User: The target is the carrier domain of the nonribosomal peptide synthetase atnA from Emericella nidulans: DPADKLALALSEPISRLLAGDDEAYLETLKGRNIVLSQSGLNSITVVSMRAMIRDKFNADVSIDRLMESTVTIQDVARMIEHGN

The starting binder is a nanobody: EVQLQASGGGLVQAGGSLRLSCAASRSLSSLFVTGWYRQAPGKQRELVASILSSGLTFYPDSVKGRFAISRDNAENTVYLQMNSLKPEDTAVYYCNTETFDGRDFWGQGTQVTVSS

Modelled complex:
């Protein structure tokens, strides 16, 4: 399943984006299907996430959708795949 | 700490083909995503093609069906096959990779010029 493969690949880059330089926090996030808004996604980091998605995958996912309270990494992968 | 060597640019007539190569200084499987970008004078740099470590590929509509990105893991090289070239494909093409820790590395640009 392309969406599942994409979600797996996104796990570490998204976790790094959320954790910044906090290596201990990064390790708690990696490998999990985390809920973005509950894991550190905020008004600053969401802009970076949207930019990465647009720049690397030619997909435009709205900030409002990324910030929804239940959105996980797997959901992001589906948004990218659908928007292609 | 990732070095990228881009090559293969040149002058070609419309309708022709070129293949760009991007040799990486480390294993492609250790890189999150590698891709080609282009920038024409006065325009913003834009994605042309990308390929994930898993082999999944992504393209903008402007090149779908004409360009194909691929990888040779044994040679640590990513290729961009460009077919049915049009004058509007004229640009400097850049190879880029992003590591899993989020750092971007860029290669030197290679000029592609498509004449009528």

Where does it sit?

Reply: It is modelled against a mostly helical patch. Binder F32, L52, L56, F58 and F100 cover a surface that includes target L6, A9, P13 and F57. Beside them, binder S50, N96, E98 and D104 make polar contacts with target K56, while binder Y37 and Y59 hydrogen-bond to target D55 and N58. Numbering is sequential along each chain, not by an antibody scheme. All structures and binding effects here are computed, not measured.

User: Is F32L in the binder likely to hurt the interaction?

Reply: Yes, it is predicted to hurt badly. In CDR1, F32 rests against target A9, P13 and F57, and with leucine there is no reliable pose. Leucine is still hydrophobic, but probably cannot replace the ring's broad, flat surface.

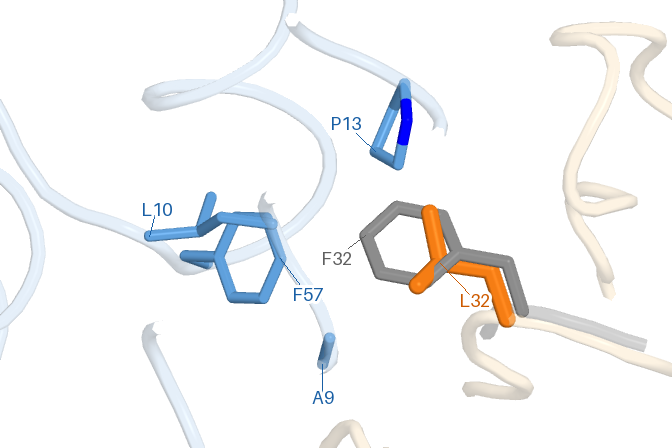
F32L near target A9, L10, P13 and F57, with the old side chain gray, the new one orange and target residues blue. Throughout, dashed lines are the polar contacts of just the one model drawn; the description keeps to bonds found in a majority of the models.

User: Would ordering S50G give me a better binder than I have now?

Reply: No, a much worse one is predicted. S50 in CDR2 hydrogen-bonds to the backbone of target K56. Glycine has no side chain to make that bond, which may be why the variant finds no convincing placement.

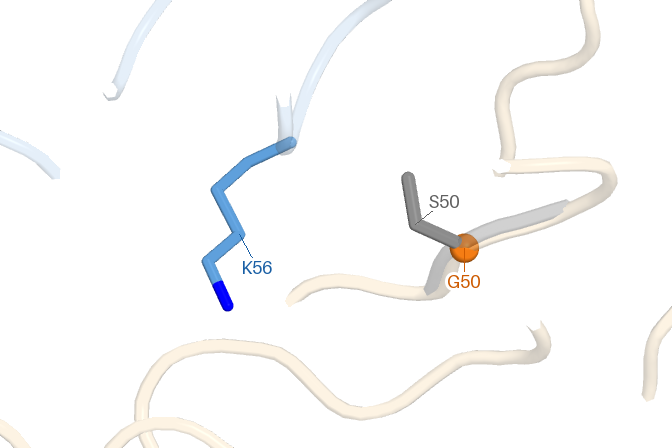
S50G beside target K56, with the variant laid onto the parent's pose.

User: Does F58I do anything to binding at all?

Reply: Yes, it sharply weakens predicted binding. F58 in CDR2 lies against target L6 and F57, whereas isoleucine leaves the binding mode uncertain. A shorter, branched side chain may fit poorly where a ring meets these nonpolar residues.

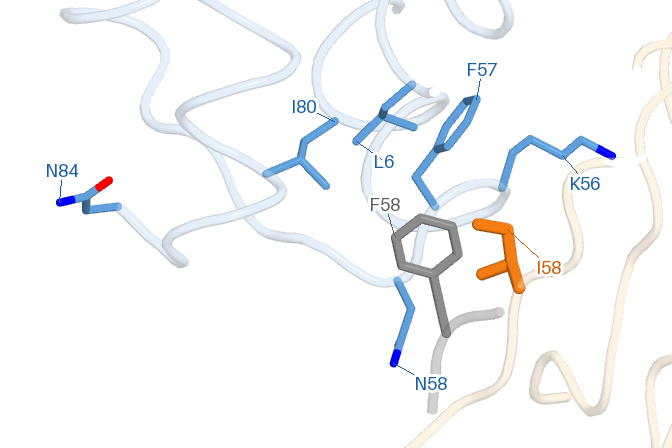
F58I near target L6, F57 and I80.

User: Is the S50N variant a stronger binder?

Reply: No, it is expected to bind about as well. Asparagine keeps serine's hydrogen bond to the target K56 backbone, though binder L47 loses contact with target N58. Together with the glycine result, this suggests the bond matters more than which residue supplies it. The parent keeps serine.

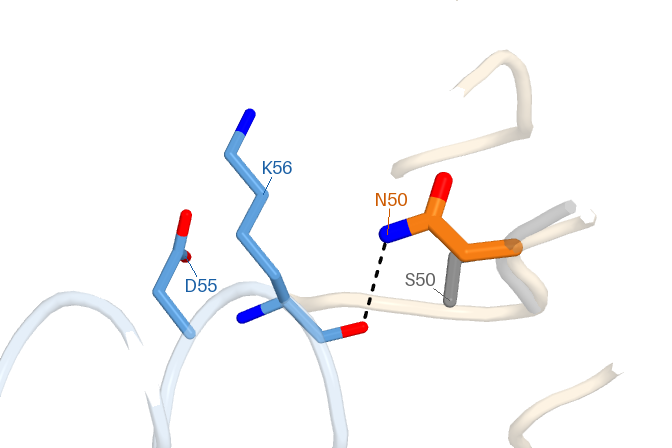
S50N beside target D55 and K56.

User: Is F100S likely to harm the interaction?

Reply: Yes, the predicted damage is large. F100 in CDR3 covers E12 and P13 on a target helix, and the serine variant cannot be placed with confidence. Aromatic rings stack well against proline, and a small polar group probably leaves that surface bare.

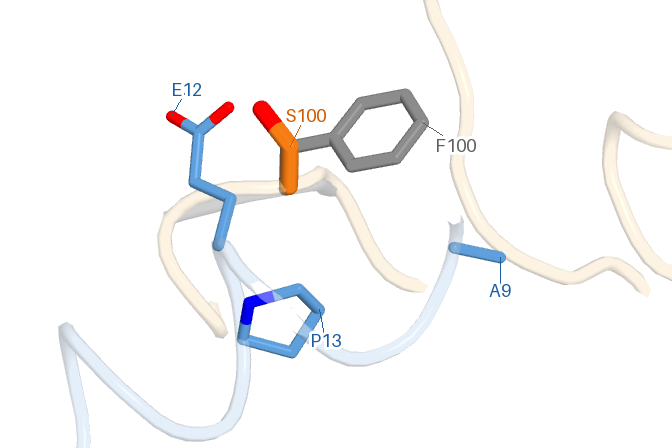
F100S near target A9, E12 and P13, overlaid on the parent's pose.

User: Would F100R get me a better binder?

Reply: No, it is predicted to be far worse. Arginine could in principle pair with target E12, but the ring's contacts with E12 and P13 give way to an uncertain pose. Length and opposite charge seem a poor substitute for aromatic packing.

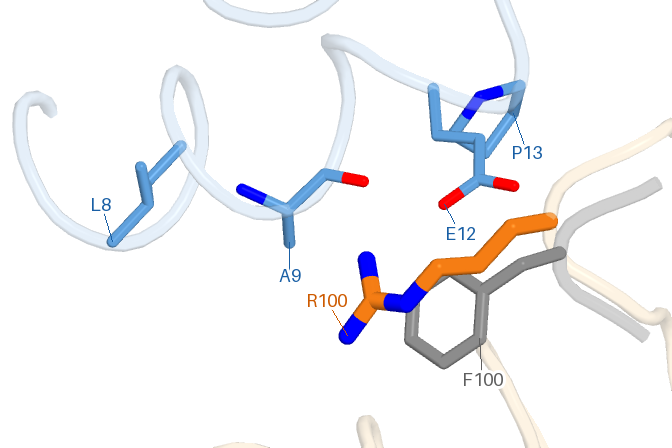
F100R near target A9, E12 and P13, superimposed on the parent's pose.

User: Does F100Y affect binding?

Reply: Yes, it strengthens predicted binding. Tyrosine covers target E12 and P13 just as phenylalanine does. Its hydroxyl may suit the polar surroundings of the glutamate, but the contacts themselves do not explain the gain. This variant becomes the parent.

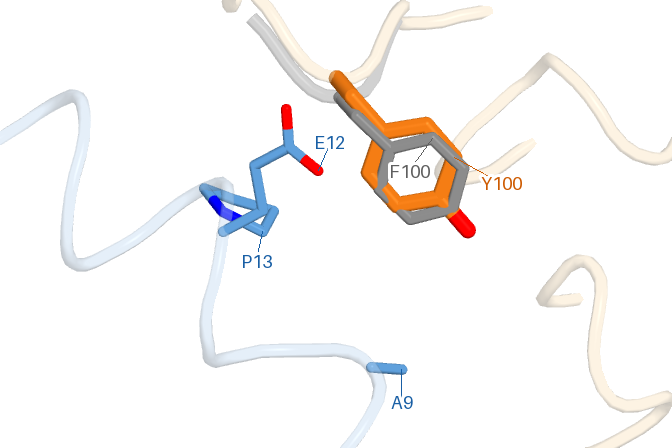
F100Y beside target A9, E12 and P13.

User: Is the D104N variant stronger?

Reply: Yes, it is predicted to be stronger. In CDR3, aspartate's salt bridge to target K56 becomes a hydrogen bond from asparagine, and binder L52 gains contact with target L6. Binder E98 already pairs with that lysine, so a neutral partner may avoid crowding negative charges together. D104N joins F100Y in the parent.

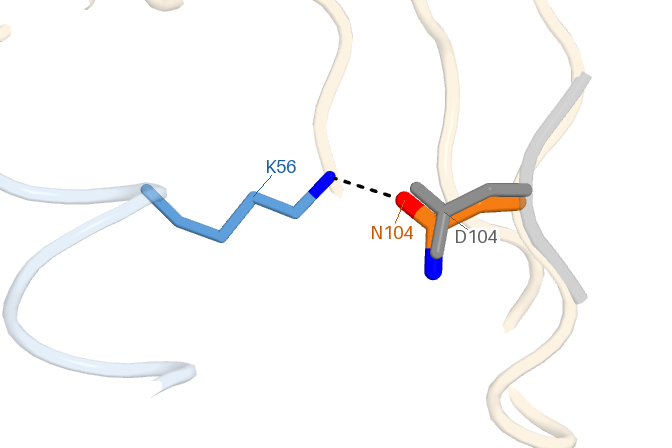
D104N beside target K56.

User: Is G102L likely to hurt the interaction?

Reply: No, it should help, according to the prediction. Glycine at this CDR3 position has no lasting contact with the target, while leucine reaches target P13, R16 and L17. Some packing is lost elsewhere: binder F32 with target A9, binder Y37 with target D55, and binder L52 with target L6. The newly covered, largely nonpolar surface apparently outweighs that, and G102L is carried forward too.

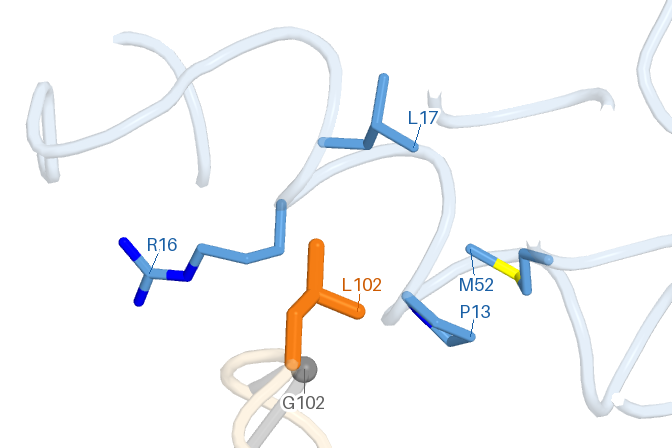
G102L near target P13, R16, L17 and M52.

User: Would ordering F58Y improve on this parent?

Reply: No, the predicted binder is much worse. Phenylalanine sits against target L6 and F57, and adding just a hydroxyl leaves no dependable pose. Keeping a ring is evidently not enough here, perhaps because the site lacks room or a partner for a polar tip.

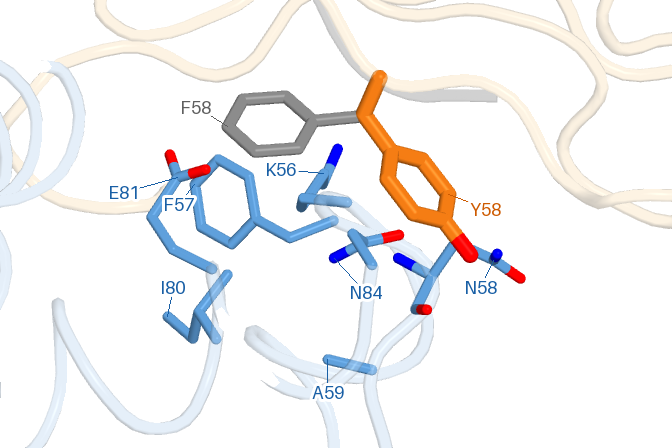
F58Y near target F57, N58, I80 and E81, laid onto the parent's pose.

User: Does F32L do anything to binding in the current parent?

Reply: Yes, it again greatly weakens predicted binding. F32 now nestles among target L10, P13, M52 and F57, and leucine still yields no trustworthy placement. The CDR3 mutations do not appear to relieve the need for this ring.

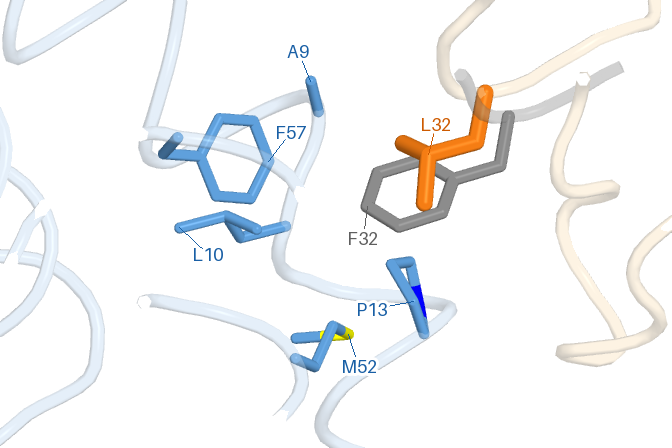
F32L among target L10, P13, M52 and F57.

User: Is the Y100D variant a stronger binder?

Reply: No, it is expected to be far weaker. Tyrosine lies over target E12 and P13, while aspartate holds no consistent contact with the target. The mutation removes the ring and would put a negative charge near the glutamate, and both probably count against it.

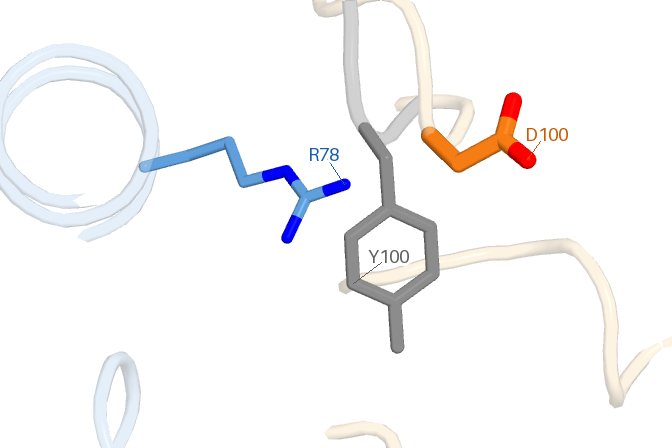
Y100D with target R78, with the parent laid onto the variant's pose.

User: Is L52I likely to damage the interaction?

Reply: No, the predicted interaction stays about the same. In CDR2, leucine touches target F57, and isoleucine touches both F57 and L6. Binder F32, V33 and S54 also pick up contacts with target A9, F57 and K5, respectively. Extra contacts need not mean a better design, and the parent keeps leucine.

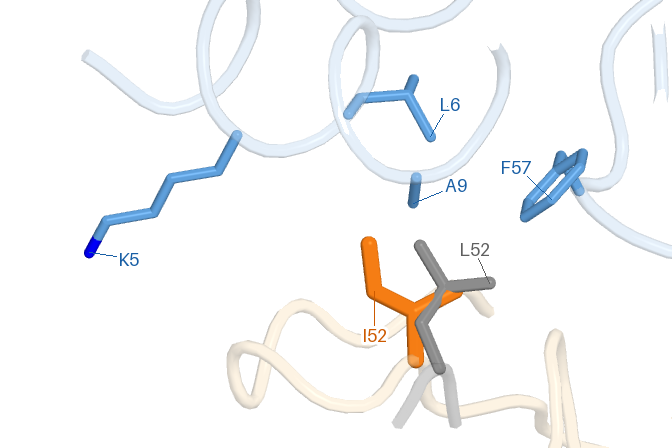
L52I near target K5, L6, A9 and F57.

User: Would L102F give me a better binder?

Reply: No, a far worse one is expected. Phenylalanine retains leucine's contacts with target P13 and L17 but loses R16. That alone hardly explains so large a drop, though the bigger, rigid ring may fit this patch less well.

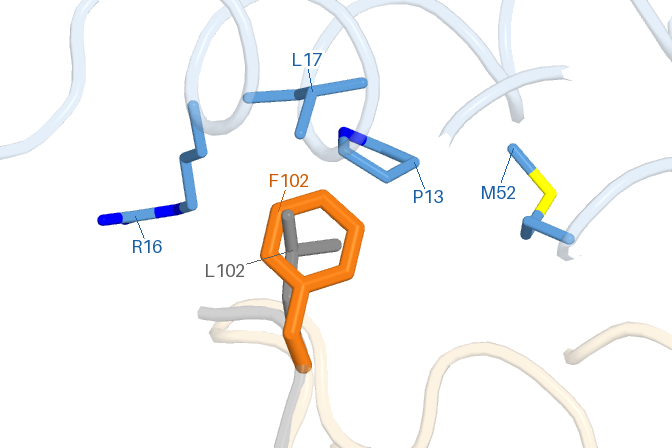
L102F near target P13, R16, L17 and M52.

User: Does D101E change binding at all?

Reply: Not really, it is predicted to be neutral. Aspartate at this CDR3 position only grazes target R16, and so does glutamate. The extra length produces no steady salt bridge, so the position seems peripheral. The parent keeps aspartate.

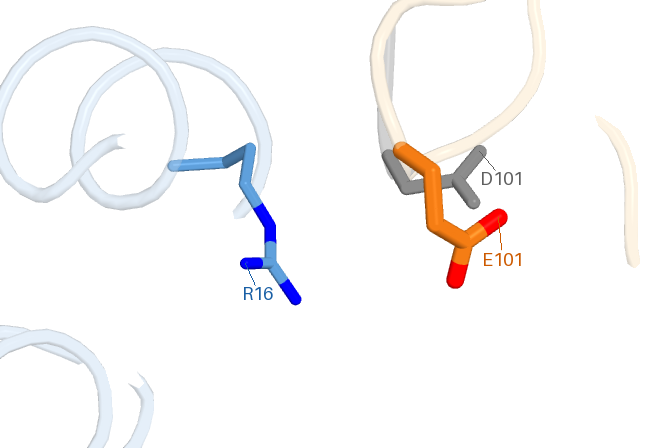
D101E beside target R16.

User: Is the F58K variant stronger?

Reply: No, its predicted binding is much weaker. Lysine replaces the ring that meets target L6 and F57 with a flexible, charged chain, and no clear pose emerges. Burying a charge against those nonpolar residues is likely to be costly.

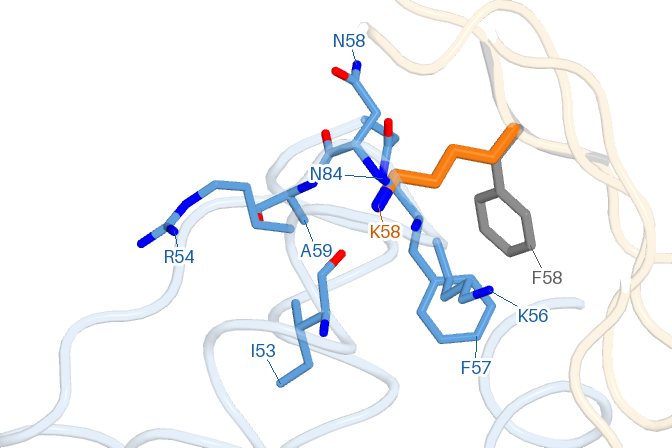
F58K near target K56, F57 and N58, overlaid on the parent's pose.

User: Is L102P likely to hurt the interaction?

Reply: Yes, severely, in the prediction. Leucine spans target P13, R16 and L17, but proline merely brushes R16. Binder F32 also loses target L10, although binder Y37 regains its packing against target D55. Proline probably lacks the reach, and its constrained backbone may reshape CDR3.

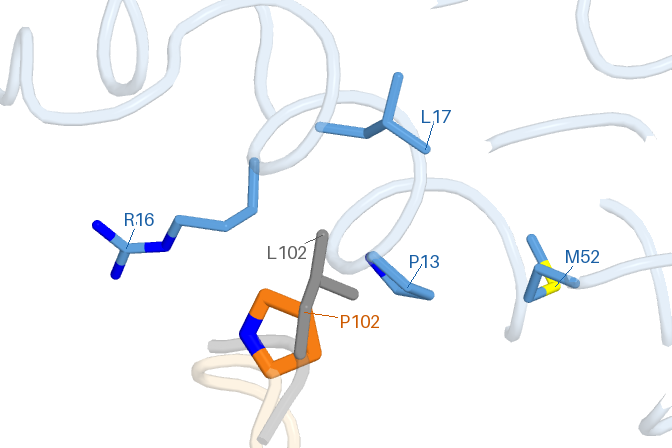
L102P near target P13, R16, L17 and M52.

User: Would ordering F32V get me a better binder?

Reply: No, it is predicted to be much worse. Phenylalanine's contacts with target L10, P13, M52 and F57 give way to an unresolved binding mode. Valine is smaller even than leucine and presumably leaves this hydrophobic hollow underfilled.

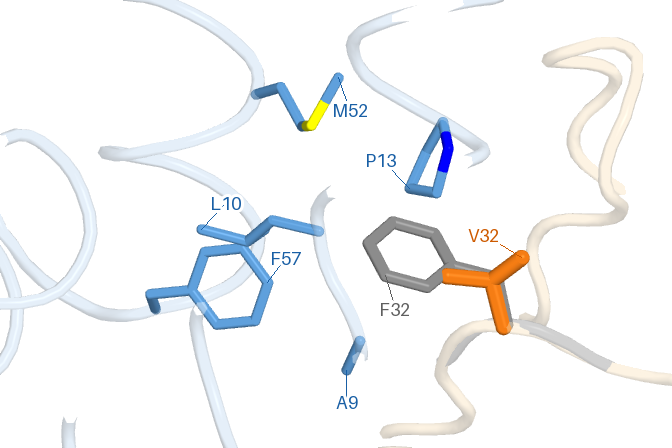
F32V among target L10, P13, M52 and F57, superimposed on the parent's pose.

User: Does F58E do anything to binding?

Reply: Yes, it weakens predicted binding drastically. With glutamate in place of the ring against target L6 and F57, the binder has no credible placement. Isoleucine, tyrosine and lysine fare similarly, so the site appears to demand both phenylalanine's shape and its nonpolar character.

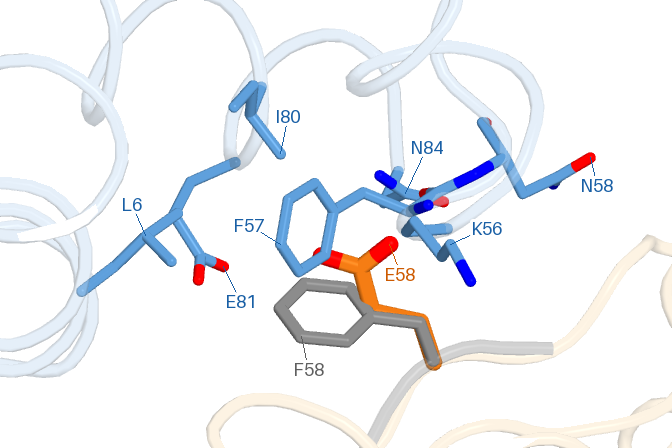
F58E near target L6, F57, I80 and E81.

User: Which design comes out best overall?

Reply: The one carrying F100Y+D104N+G102L, all in CDR3. It is predicted to bind far better than the starting nanobody, and its interface is modelled with confidence.

Its sequence is: EVQLQASGGGLVQAGGSLRLSCAASRSLSSLFVTGWYRQAPGKQRELVASILSSGLTFYPDSVKGRFAISRDNAENTVYLQMNSLKPEDTAVYYCNTETYDLRNFWGQGTQVTVSS

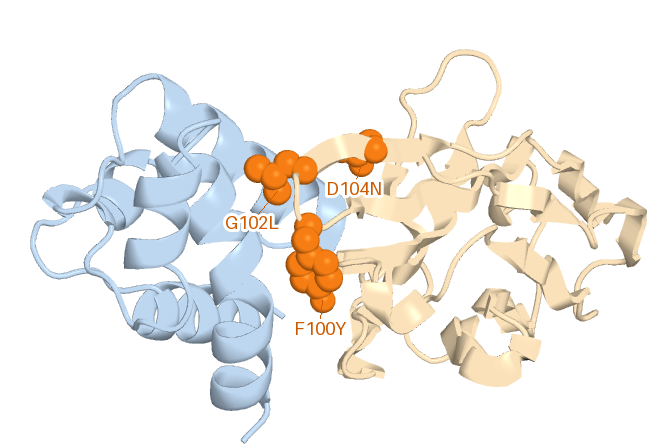
The final complex, with the target pale blue, the binder pale orange and side chains that differ from the start as orange spheres.

User: What does this target want from a binder?

Reply: The predictions favor well-fitted hydrophobic side chains next to a polar network. Aromatic rings carry much of the interface: phenylalanine at binder 32 against target L10, P13, M52 and F57, phenylalanine at binder 58 against target L6 and F57, and preferably tyrosine at binder 100 over target E12 and P13. Leucine at binder 102 extends the covered surface to target R16 and L17.

Around target K56, they favor a hydrogen-bonding side chain at binder 50, either serine or asparagine, and neutral asparagine over aspartate at binder 104. Binder N96 and E98 also hold that lysine, and binder Y37 and Y59 bond to target D55 and N58, though no variant tests those positions. Binder 52 and 101 tolerate the conservative swaps tried.

The predictions argue against smaller aliphatic residues at binder 32, glycine at 50, small polar or charged residues at 100, and phenylalanine or proline at 102. At binder 58 they disfavor every replacement tried, even tyrosine.